Interviewer: A tyrosine sits on a strand of our target, a Eubacteriales acylphosphatase, in a site rich in acidic side chains. The binder is a nanobody, and both chains are numbered sequentially, with no antibody scheme.

The target sequence: MVIRKHYYVDGRVQGVGFRYRAYYVAQNYGLTGYAINLDDGRVELEVQGEQALVDSFLDKVEEGHFIRIDSFEARSMPVNPDDNQFYID

The starting nanobody: EVQLVESGGGLVQPGGSLRLSCAASGGTGRLKRVGWFRQAPGKEREFVAAILWIVRRTAYADSVKGRFTISADNSKNTAYLQMNSLKPEDTAVYYCAKIKTETSYDWGQGTLVTVSS

What kind of evidence do we have?

Designer: Every structure is a computer model, and every binding outcome is predicted from those models rather than measured. Each trial mutates the best design so far, the template.

Interviewer: The first trial takes the binder's Lys32 to Tyr, in CDR1. Does that improve binding?

Designer: No, it is a predicted regression. Lys32 hydrogen-bonds to the backbone of the target's Asn37 and forms a salt bridge with its Asp89. Tyrosine gives up the charge, and the model cannot place this variant reliably.

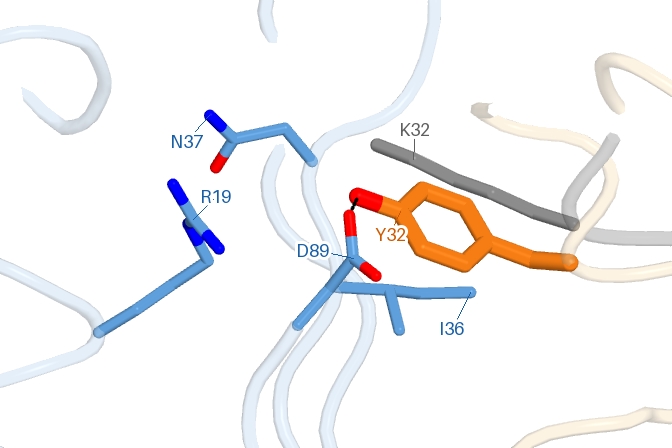
Lys32 to Tyr, with the old side chain gray, the new one orange, and target Arg19, Ile36, Asn37 and Asp89 blue. Here and below, any dashes link polar atoms that lie close in one sampled model; the description keeps to bonds found in a majority of the models.

Interviewer: What does Arg33 to Glu, next door, do to affinity?

Designer: It lowers predicted affinity sharply. Arg33 makes a salt bridge with the target's Glu44. The variant has no dependable pose, but putting one acid opposite another presumably turns attraction into repulsion.

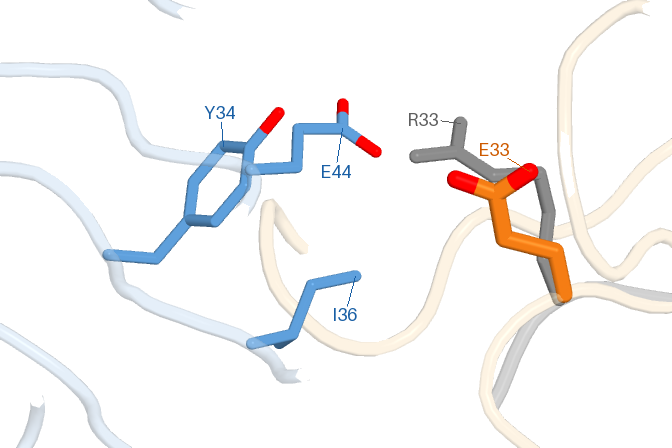
Arg33 to Glu, laid onto the template's pose, with target Tyr34, Ile36 and Glu44.

Interviewer: Would Leu52 to Ile, in CDR2, be a gain or a loss?

Designer: A large predicted loss. Leu52 rests against the target's Tyr34, and with isoleucine the docking becomes uncertain. Both are equally large and nonpolar, so shape may matter: isoleucine branches closer to the backbone.

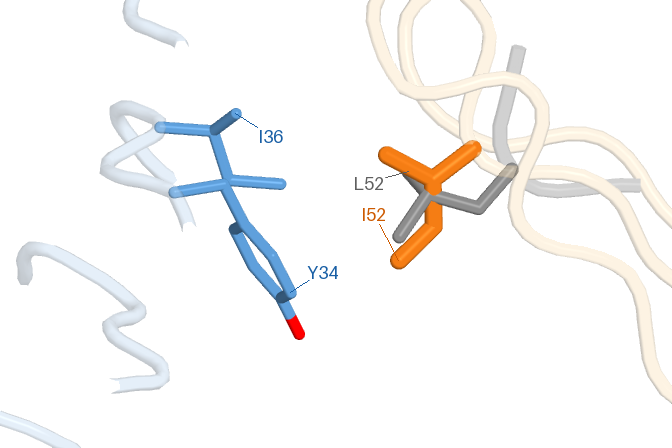
Leu52 to Ile, with target Tyr34 and Ile36.

Interviewer: Is Lys100 to Leu, in CDR3, an improvement?

Designer: No, a major regression in the predictions. Lys100 lies against the target's Asp39, while the leucine variant finds no convincing placement. Even without a salt bridge, a positive side chain probably suits that acidic loop better than a greasy one.

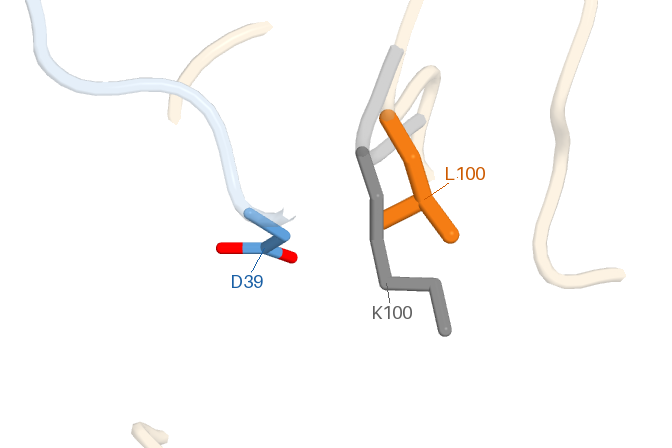
Lys100 to Leu, with target Asp39.

Interviewer: How does Val55 to Ile, in CDR2, affect affinity?

Designer: It raises predicted affinity, and this design becomes the template. Both side chains touch the target's Tyr34 and Tyr87. Isoleucine keeps valine's branching and adds a carbon, which may fill the space by those rings more snugly.

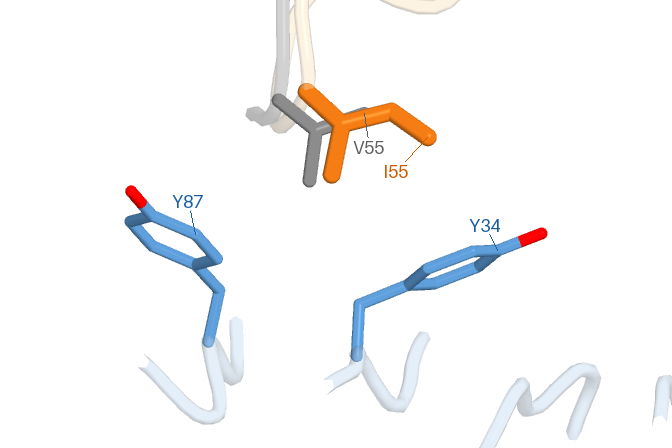
Val55 to Ile, with target Tyr34 and Tyr87.

Interviewer: On that template, is Lys32 to Tyr a gain or a loss?

Designer: A predicted loss. Here Lys32 has just its hydrogen bond to the target's Asn37 backbone. Tyrosine trades that for contact with the target's Ile36 and Asp89, which apparently does not make up the difference.

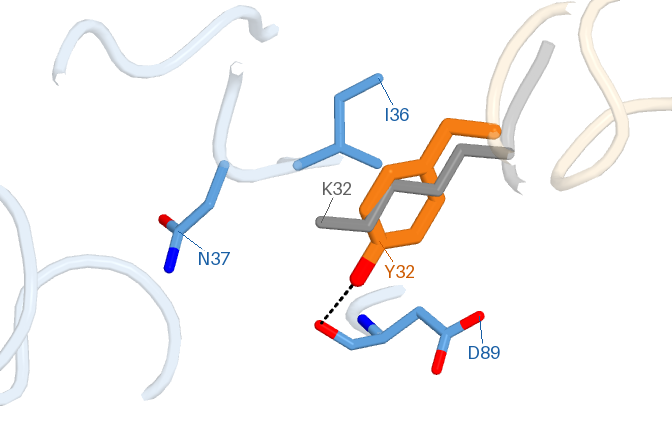
Lys32 to Tyr, with target Ile36, Asn37 and Asp89.

Interviewer: Does Ile55 to Leu improve binding?

Designer: No, the modelled result is far worse. Ile55 sits against the target's Tyr34 and Tyr87, whereas leucine leaves the binding arrangement in doubt. Valine and isoleucine both branch at the first side-chain carbon, so I infer that this position prefers that shape.

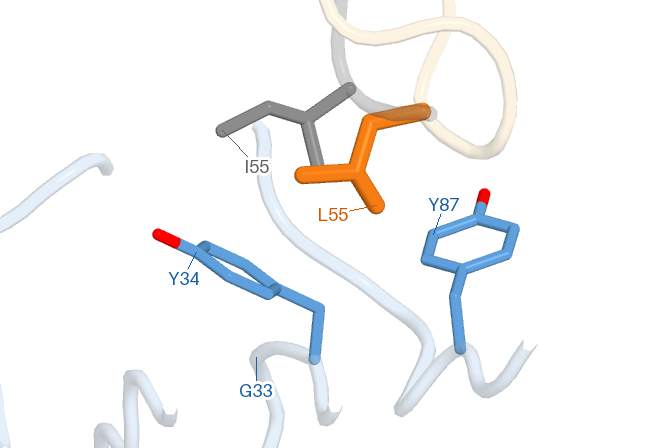
Ile55 to Leu, with target Gly33, Tyr34 and Tyr87.

Interviewer: What does Arg33 to His do to affinity?

Designer: Computed affinity drops steeply. Histidine is shorter and mostly uncharged at neutral pH, so it is unlikely to replace the salt bridge to the target's Glu44. The model offers no trustworthy complex to check that against.

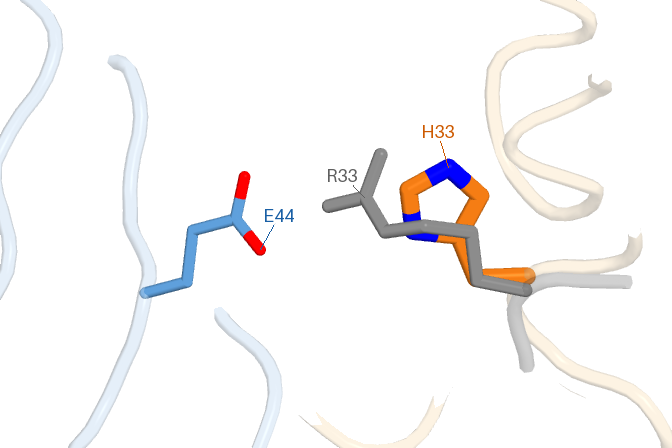
Arg33 to His, with target Glu44.

Interviewer: Would Trp53 to Ile, in CDR2, be a gain or a loss?

Designer: A predicted gain, and it is carried forward. Neither side chain holds a steady contact with the target. The only new feature is the binder's Glu102 approaching the target's Glu73, a like charge, so the contacts don't explain this result.

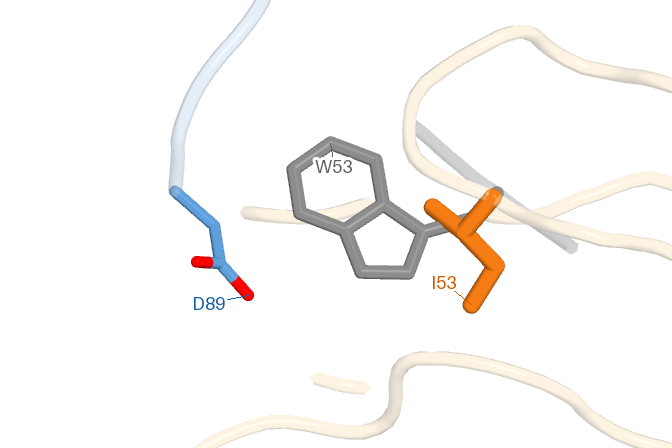
Trp53 to Ile, with target Asp89.

Interviewer: Is Thr101 to Ser, in CDR3, an improvement?

Designer: No, a large predicted regression. Thr101 leans on the target's Asp40, and serine keeps no lasting contact. The hydroxyl remains, so the missing methyl group probably supplies the fit or steadies the loop.

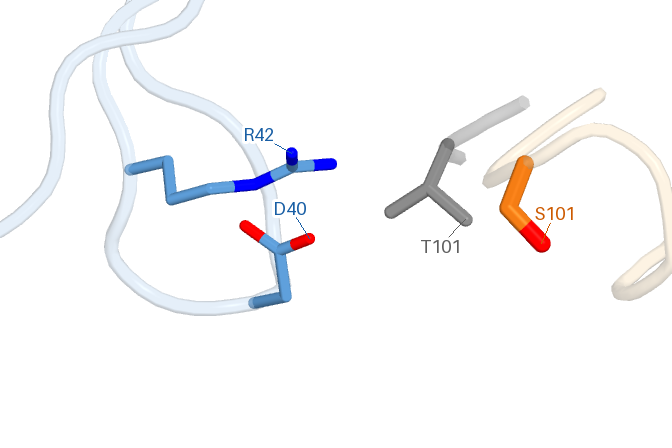
Thr101 to Ser, with target Asp40 and Arg42.

Interviewer: What happens to affinity with Lys100 to Tyr?

Designer: It falls a long way in the model. Tyrosine still touches the target's Asp39, but the binder's Glu102 loses its contact with target Tyr8 and its salt bridge to Arg42, and moves away from Glu73. The ring may displace CDR3. Like leucine, it also removes a positive charge beside an acid.

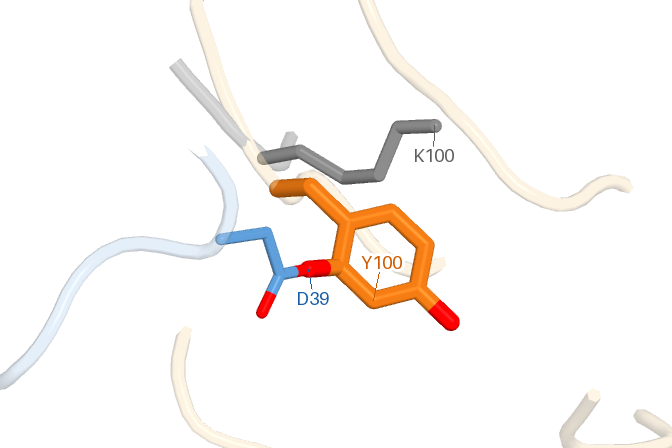
Lys100 to Tyr, with target Asp39.

Interviewer: And Arg57 to Phe, in CDR2: gain or loss?

Designer: A heavy predicted loss. Arg57 forms a salt bridge with the target's Glu46, though it also sits near the target's positive Arg4. Phenylalanine removes both charge interactions, and its complex is poorly defined. The attraction seems to outweigh the repulsion.

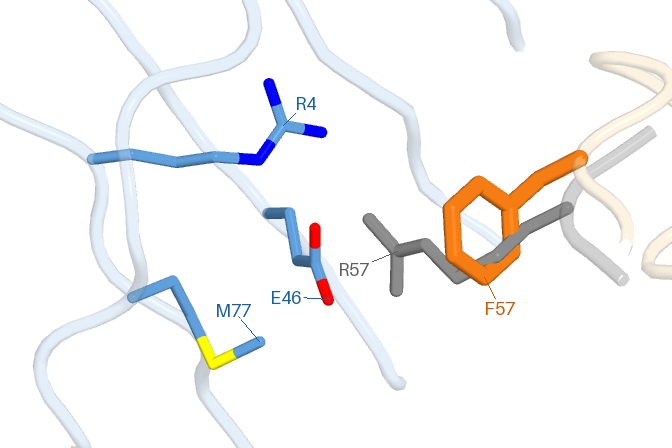
Arg57 to Phe, with target Arg4, Glu46 and Met77.

Interviewer: With Ile53 and Ile55 in the template, does Lys32 to Tyr improve binding?

Designer: Yes, a predicted improvement, and the template takes it on. Lysine's hydrogen bond to the target's Asn37 backbone and salt bridge to Asp89 are gone. Tyrosine instead nestles against the target's Ile36 and Leu38 and hydrogen-bonds to the Asp39 backbone, while the binder's Asp106 comes near that same acid.

Only position 53 differs from the previous tyrosine trial. I infer that replacing the bulky tryptophan lets the ring settle where it gets both nonpolar contact and a hydrogen bond.

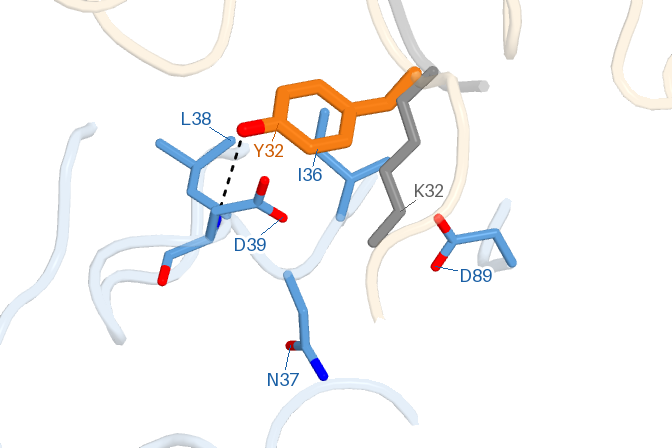
Lys32 to Tyr, with target Ile36, Asn37, Leu38, Asp39 and Asp89.

Interviewer: What does Arg33 to Lys do to affinity?

Designer: Nothing meaningful; predicted affinity holds steady, and the template keeps arginine. Lysine preserves the salt bridge with the target's Glu44, and the binder's Tyr32 picks up contact with target Asp39. Either long, positive side chain appears to serve.

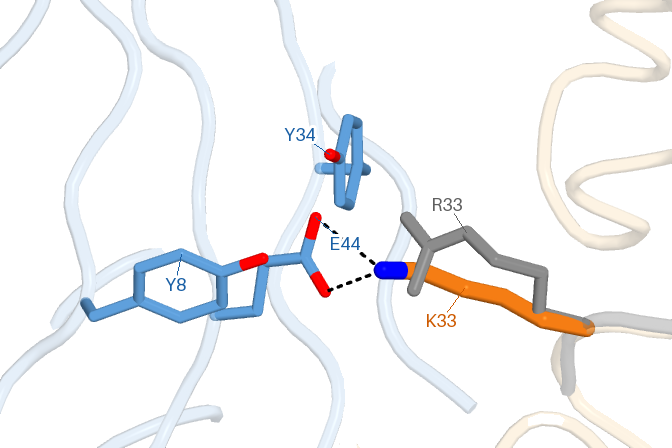
Arg33 to Lys, with target Tyr8, Tyr34 and Glu44.

Interviewer: Would Arg33 to His be a gain or a loss on this template?

Designer: A large predicted loss. The salt bridge with the target's Glu44 disappears, and histidine makes no stable contact in its place. That fits a need for reach and positive charge.

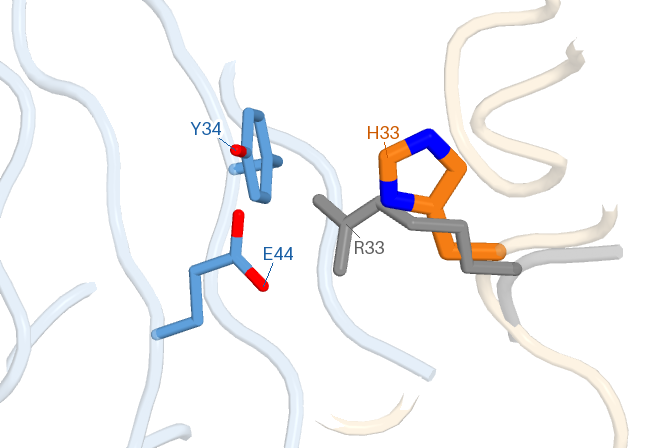
Arg33 to His, with target Tyr34 and Glu44.

Interviewer: Is Arg33 to Asp an improvement?

Designer: No, a severe regression by prediction. Aspartate cannot form arginine's salt bridge to the target's Glu44 and would probably repel it. As with glutamate, the model settles on no clear pose.

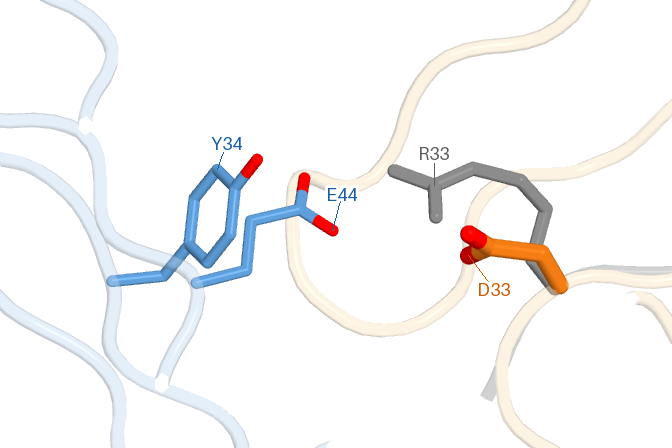
Arg33 to Asp, laid onto the template's pose, with target Tyr34 and Glu44.

Interviewer: How does Leu52 to Ser affect affinity?

Designer: It lowers expected affinity greatly. Small, polar serine is unlikely to cover the target's Tyr34 as leucine does, though the variant's placement is too uncertain to tell. Together with the isoleucine result, this suggests that both nonpolar bulk and shape count.

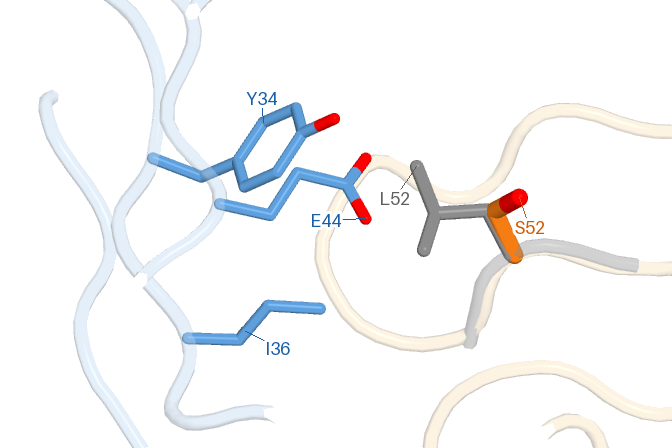
Leu52 to Ser, laid onto the template's pose, with target Tyr34, Ile36 and Glu44.

Interviewer: Which design comes out best overall?

Designer: The one combining Val55 to Ile, Trp53 to Ile and Lys32 to Tyr. It is predicted to bind far better than the start, with a confidently modelled interface.

Its sequence: EVQLVESGGGLVQPGGSLRLSCAASGGTGRLYRVGWFRQAPGKEREFVAAILIIIRRTAYADSVKGRFTISADNSKNTAYLQMNSLKPEDTAVYYCAKIKTETSYDWGQGTLVTVSS

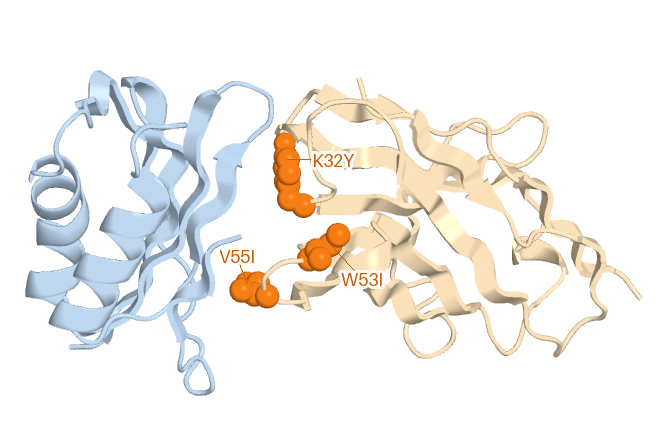
The final complex, with the target pale blue, the binder pale orange, and side chains that differ from the start as orange spheres.

Interviewer: So what does this target want from a binder?

Designer: The predictions favor carefully shaped nonpolar side chains around the target's Tyr34 and Tyr87: leucine at binder position 52 and isoleucine at 55. The binder's Ile54, never varied, touches both rings as well as target Ile36, Ile88 and Asp89. Tyrosine at binder position 32 is favored only in the design with isoleucine at 53.

They also favor positive charge facing the target's acids: arginine or lysine at binder position 33 for Glu44, Arg57 for Glu46, and Lys100 beside Asp39. The binder's Thr101 is preferred to serine against target Asp40. Its Lys98 and Glu102 form salt bridges with target Asp39 and Arg42 respectively, though neither is tested by mutation.

On these predictions, avoid acids or histidine at binder position 33, nonpolar or aromatic replacements at 57 and 100, serine at 52 or 101, and exchanging leucine and isoleucine at 52 or 55.